Tuning a minibinder against a YdhG-like domain-containing protein

The target is a YdhG-like domain-containing protein, or possibly one domain of it: MQKTDRSPDDYISSLDEERKKDMAMLDTLIMKHAPAETERVMWEGVFWGGSEQSIIGYGEMSYQRSDRQTVNWFLLGLASQKNYITVFVNVVEDKKYLTETYKDRLGKAKTGKSSISFKSPDDINMSVLEELIAHVFRLNAEQD

The starting binder has 63 residues: RVKKYTVEELKQMSVDELADYFRALKASGVDVRKFVSKMVEPLADHYGVSVSMFDMFLQDVLQ

Structure prediction before any mutation:
Amino acid sequence: MQKTDRSPDDYISSLDEERKKDMAMLDTLIMKHAPAETERVMWEGVFWGGSEQSIIGYGEMSYQRSDRQTVNWFLLGLASQKNYITVFVNVVEDKKYLTETYKDRLGKAKTGKSSISFKSPDDINMSVLEELIAHVFRLNAEQD
Amino acid sequence: RVKKYTVEELKQMSVDELADYFRALKASGVDVRKFVSKMVEPLADHYGVSVSMFDMFLQDVLQ
Repeated sequence: MQKTDRSPDDYISSLDEERKKDMAMLDTLIMKHAPAETERVMWEGVFWGGSEQSIIGYGEMSYQRSDRQTVNWFLLGLASQKNYITVFVNVVEDKKYLTETYKDRLGKAKTGKSSISFKSPDDINMSVLEELIAHVFRLNAEQD
Repeated sequence: RVKKYTVEELKQMSVDELADYFRALKASGVDVRKFVSKMVEPLADHYGVSVSMFDMFLQDVLQ
């Protein structure tokens, strides 16, 4: 997975009409809470152990591998997957992934440790998702 | 039936073996996400990937 020159707007425009509408709304919601200088970039390629993926990355974070190599990553991610829309959340607060803090309030979503997957925005509590997004950017600003 | 390995036994697998193992567990009726819920962080660390990347791998394998 690496940053590419493909614009996120072109990626969203390439999706089927129903998915395009949902992804455009979610992109707008994320950018509403992002500071003006927040990086918004495509991450694309074959990921570890998996298939080809395309993810809109928002902001920056890094983590250190067990071999002490630093890996760059996005703070938030938004992806259209085969069966789901997925929001990735790479934030820990009080030794918990932020997704774990919100999972019981999000509605009909499948949650991983750092991911929220749903078939449609209608299946989840969009006000709670917005609250989570705002929380991410608040925490990130406090660490700068 | 598919044996439920420990996290230390899973670390001995290649990524392809791990994918095949999780597919087999799912096919046998195991809730794989529940099974690995406490292993995600140590497995991600072992394989040198982020938790989000390991989570994406699980979504892809378990689809």

The target site combines aromatic residues, including Phe47, Trp48, Tyr63, Trp73 and Phe88, with polar ones such as Ser51, Asn90, Ser115 and Ser117. The binder meets it mainly through helix 4 and the preceding loop. All structures and effects on binding described here are computed, not measured.

Trial 1 makes the replacement V49L in that binder loop, where valine rests against target Trp48. Compared with the starting design, predicted binding is about equivalent. Leucine touches the same ring and probably does the same job, and Val49 stays.

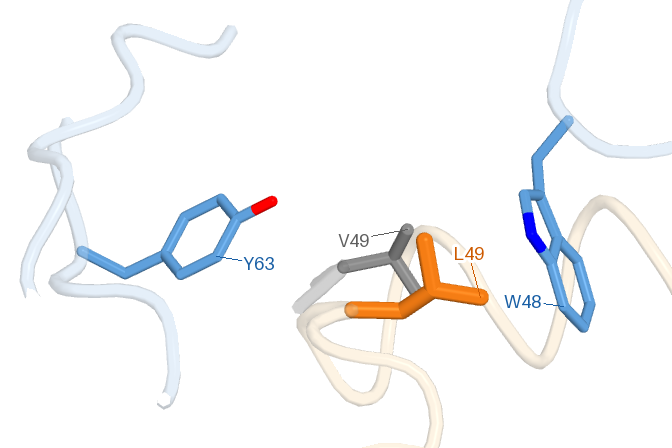
V49L near target Trp48 and Tyr63, with the old side chain gray, the new one orange and target residues blue. These views use one predicted model apiece and draw its polar contacts as dashes; the discussion ignores those that don't recur across predictions.

Trial 2, Q59E, changes a helix 4 glutamine that hydrogen-bonds to target Ser115 and Ser117. The predicted outcome against the best design so far is a wash. The glutamate cannot be placed reliably, so contacts offer no explanation, and it is not kept.

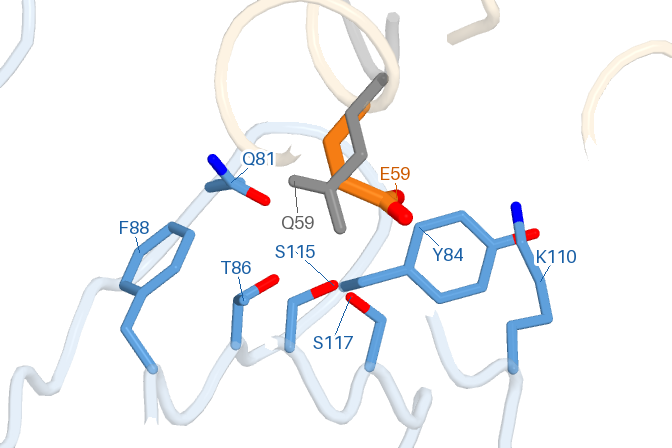
Q59E near target Phe88, Ser115 and Ser117.

Trial 3, S37A, removes the hydroxyl from a helix 3 serine that only grazes target Lys113. The replacement is predicted to be neutral for binding and is set aside. Alanine's placement is uncertain, but there was probably little to lose.

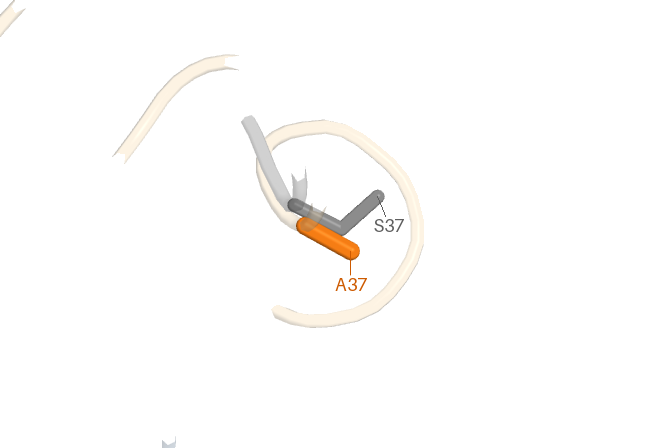
S37A, with no target residue close enough to draw.

Trial 4, Y47M, replaces a helix 3 tyrosine that leans on target Trp48. Think of it as a neutral change for modelled binding. Methionine's contacts are unresolved, though the result suggests that the tyrosine ring is not essential. Binder Tyr47 stays.

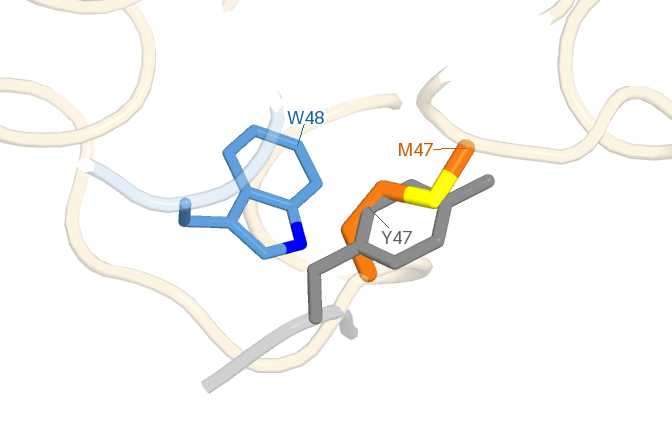
Y47M beside target Trp48.

Trial 5 evaluates D55N in helix 4, where aspartate lies against target Gly112 and hydrogen-bonds to target Ser115. This binder is predicted to bind more weakly than the best design so far, so Asp55 remains. The asparagine has no well-defined position; one possibility is that a neutral amide accepts hydrogen bonds here less well than a carboxylate.

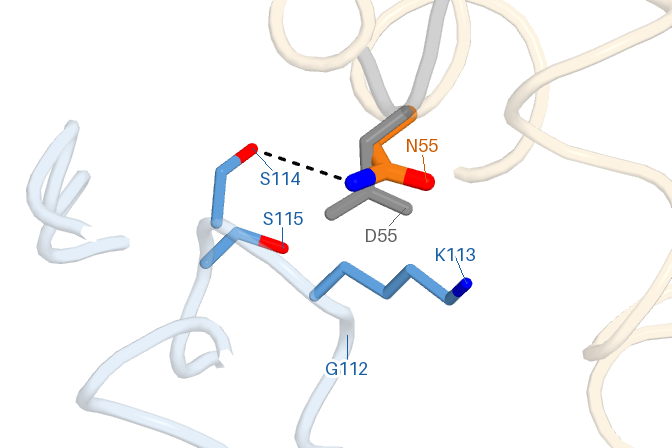
D55N beside target Gly112, Lys113, Ser114 and Ser115.

Trial 6, K34A, shortens a helix 3 lysine that has no lasting contact with the target. Modelling suggests that the binder retains its affinity. Alanine's placement is unclear, and the position probably contributes little to the interface. The lysine stays.

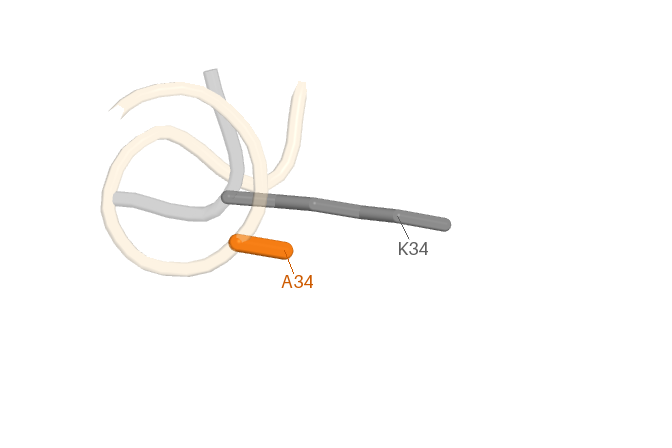
K34A, with no target residue within drawing range.

Trial 7, S52N, changes a helix 4 serine that hydrogen-bonds to target Trp73 and Asn90 and makes a backbone hydrogen bond with target Ser114. Predicted binding is on a par with the best design so far. Asparagine bonds to the same partners, and hydrogen bonds appear elsewhere, but binder Met56 loses contact with target Ile55. These shifts may cancel, and the serine is retained.

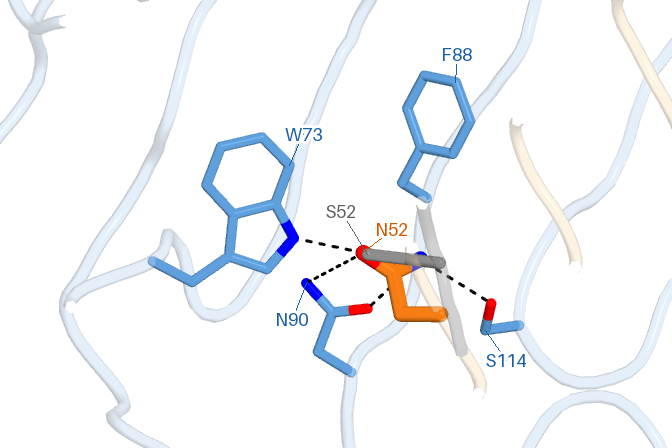
S52N among target Trp73, Phe88, Asn90 and Ser114.

Trial 8, V15P, alters a helix 2 valine that touches target Trp48 and Gly49. The computed result is neither a clear gain nor a clear loss. Proline keeps only the tryptophan contact, while binder Glu41 gains a salt bridge to target Lys113 and binder Asp60 a hydrogen bond to target Gln53. Added polar contacts evidently need not improve a design, and the valine stays.

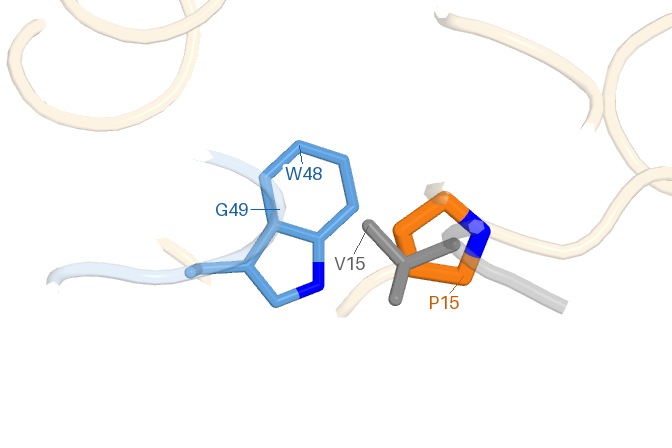
V15P beside target Trp48 and Gly49.

Trial 9, R33W, replaces a helix 3 arginine that just brushes target Gly112. The replacement is predicted to be favorable for binding. Tryptophan lies against target Lys110 and Gly112, plausibly because glycine leaves room for a flat ring to cover the backbone. Trp33 joins the best design so far.

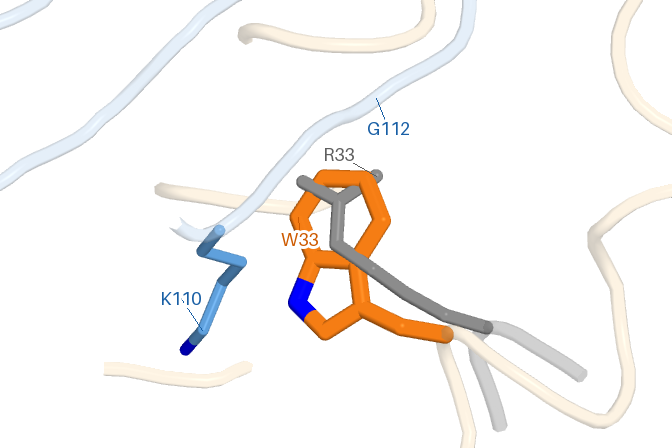
R33W beside target Lys110 and Gly112.

Trial 10, Q59I, returns to binder Gln59, which in the current design hydrogen-bonds to target Ser117. Think of this as an upgrade to predicted binding. Isoleucine gives up that bond and presses against target Phe88, while binder Asp55 gains a hydrogen bond to target Ser114. Covering the aromatic ring may be worth more than a bond that water can also supply. Ile59 is carried forward.

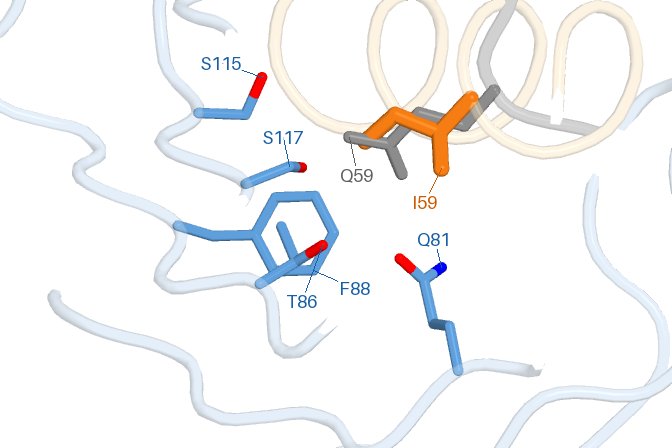
Q59I near target Thr86, Phe88 and Ser117.

Trial 11 evaluates M53E in helix 4, where methionine nestles against target Trp48 and Trp73. This binder is expected to bind more weakly than the best design so far. Glutamate hydrogen-bonds to target Tyr63 but loses the tryptophan contacts, and bringing a charge among these rings is probably costly. The methionine stays.

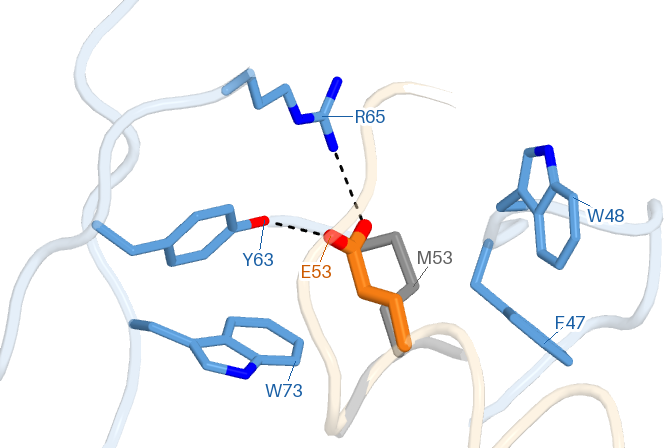
M53E among target Trp48, Tyr63 and Trp73.

Trial 12, I59A, trims the binder isoleucine that sits on target Phe88. Modelling suggests that the binder loses a great deal of affinity. Alanine only skims target Gln81, and a new contact between binder Gln63 and target Tyr84 does not compensate. The position seems to need both reach and nonpolar character: alanine lacks the first, glutamine and glutamate the second. The isoleucine stays.

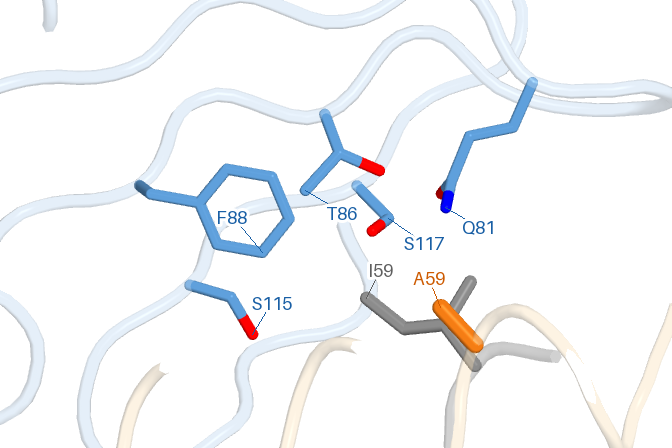
I59A near target Gln81, Thr86 and Phe88.

Trial 13, S50P, changes the loop serine just before helix 4, which touches target Tyr63. Against the best design so far, predicted binding is stronger. Proline contacts both Tyr63 and Trp73 of the target, and binder Val51, Ser52 and Met56 gain packing contacts, although hydrogen bonds to target Ser114 and a contact with target Phe47 are lost. The proline ring may both suit its aromatic neighbors and steady the start of the helix. Pro50 is carried forward.

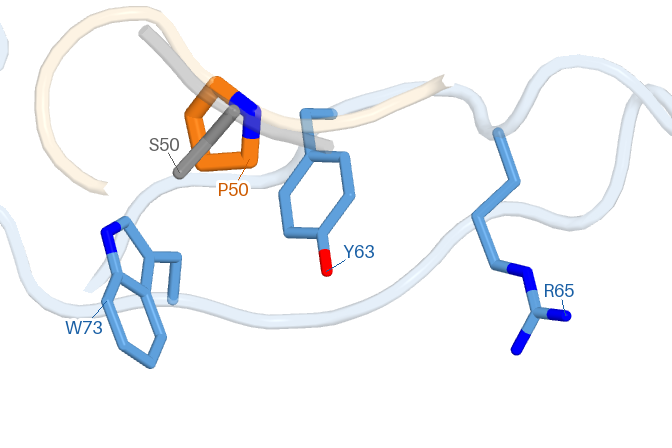
S50P beside target Tyr63, Arg65 and Trp73.

Trial 14, V49I, revisits the binder loop valine on target Trp48. Relative to the best design so far, the predicted outcome is a loss, so valine stays. Isoleucine keeps that contact and binder Asp60 gains a bond to the backbone of target Ser51, but binder Phe57 parts from target Phe47. Leucine was tolerated in the starting design, so isoleucine's shape or the changed surroundings may matter more than size.

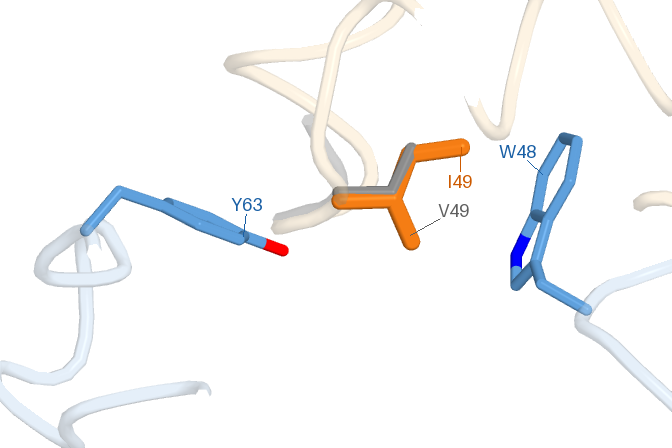
V49I near target Trp48 and Tyr63.

Trial 15, D60N, neutralizes a helix 4 aspartate that hydrogen-bonds to target Ser51. The replacement is computed to be unfavorable for binding and is dropped. Asparagine loses that bond and settles on target Phe47, while binder Met53 and Phe57 lose contact with this ring. The aspartate's bond may help hold the target loop in place for them.

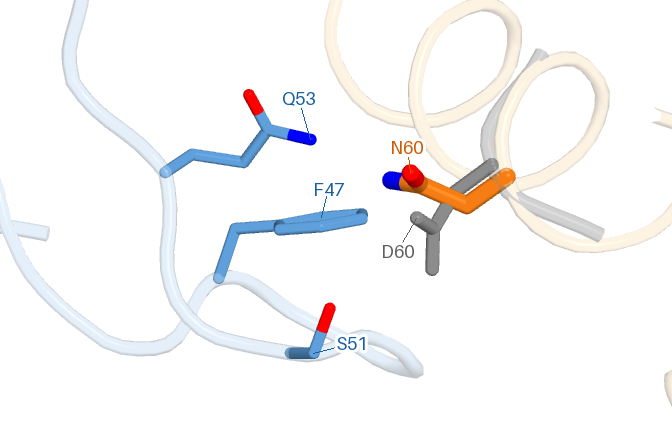
D60N near target Phe47, Ser51 and Gln53.

Trial 16, F57L, replaces a helix 4 phenylalanine lying against target Phe47 and Trp48. Think of it as a downgrade to predicted binding. Leucine touches both, as well as target Gly49, but binder Met53 loses its contact with target Phe47. The larger aromatic side chain probably supports this cluster better, and it stays.

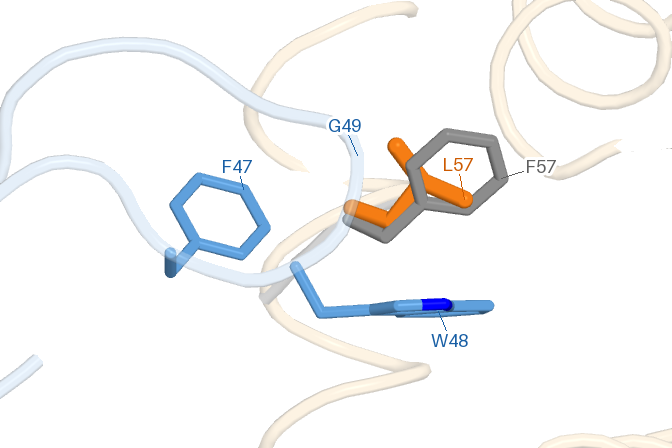
F57L beside target Phe47, Trp48 and Gly49.

The best design overall combines R33W, S50P and Q59I. Its interface is modelled with confidence, and it is predicted to bind far better than the starting binder: RVKKYTVEELKQMSVDELADYFRALKASGVDVWKFVSKMVEPLADHYGVPVSMFDMFLIDVLQ

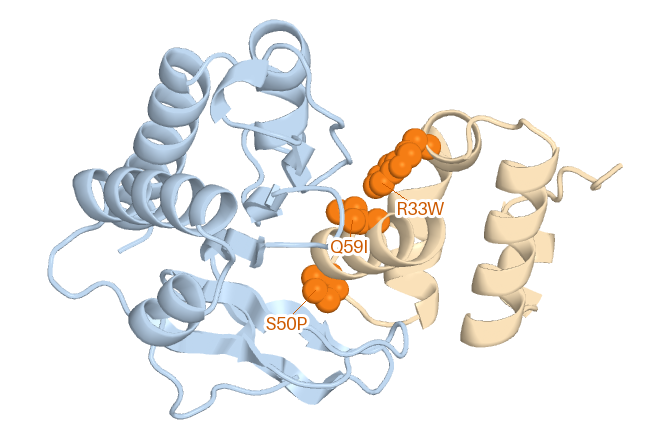
The final complex, with the target pale blue, the binder pale orange and the side chains from R33W, S50P and Q59I as orange spheres.

For this target, the predictions favor a nonpolar face centered on helix 4. Binder Met53, Phe54, Met56 and Phe57 together cover target Phe47, Trp48, Trp73 and Phe88. That face is best extended with isoleucine at binder position 59 against target Phe88, proline at 50 against target Tyr63 and Trp73, and tryptophan at 33 over target Gly112. Around it, the predictions prefer aspartate to asparagine at binder positions 55 and 60, bonding to target Ser115 and Ser51 respectively, while position 52 accepts serine or asparagine. In the binder, they argue against glutamate at 53, leucine at 57, isoleucine at 49 and, most strongly, cutting position 59 back to alanine.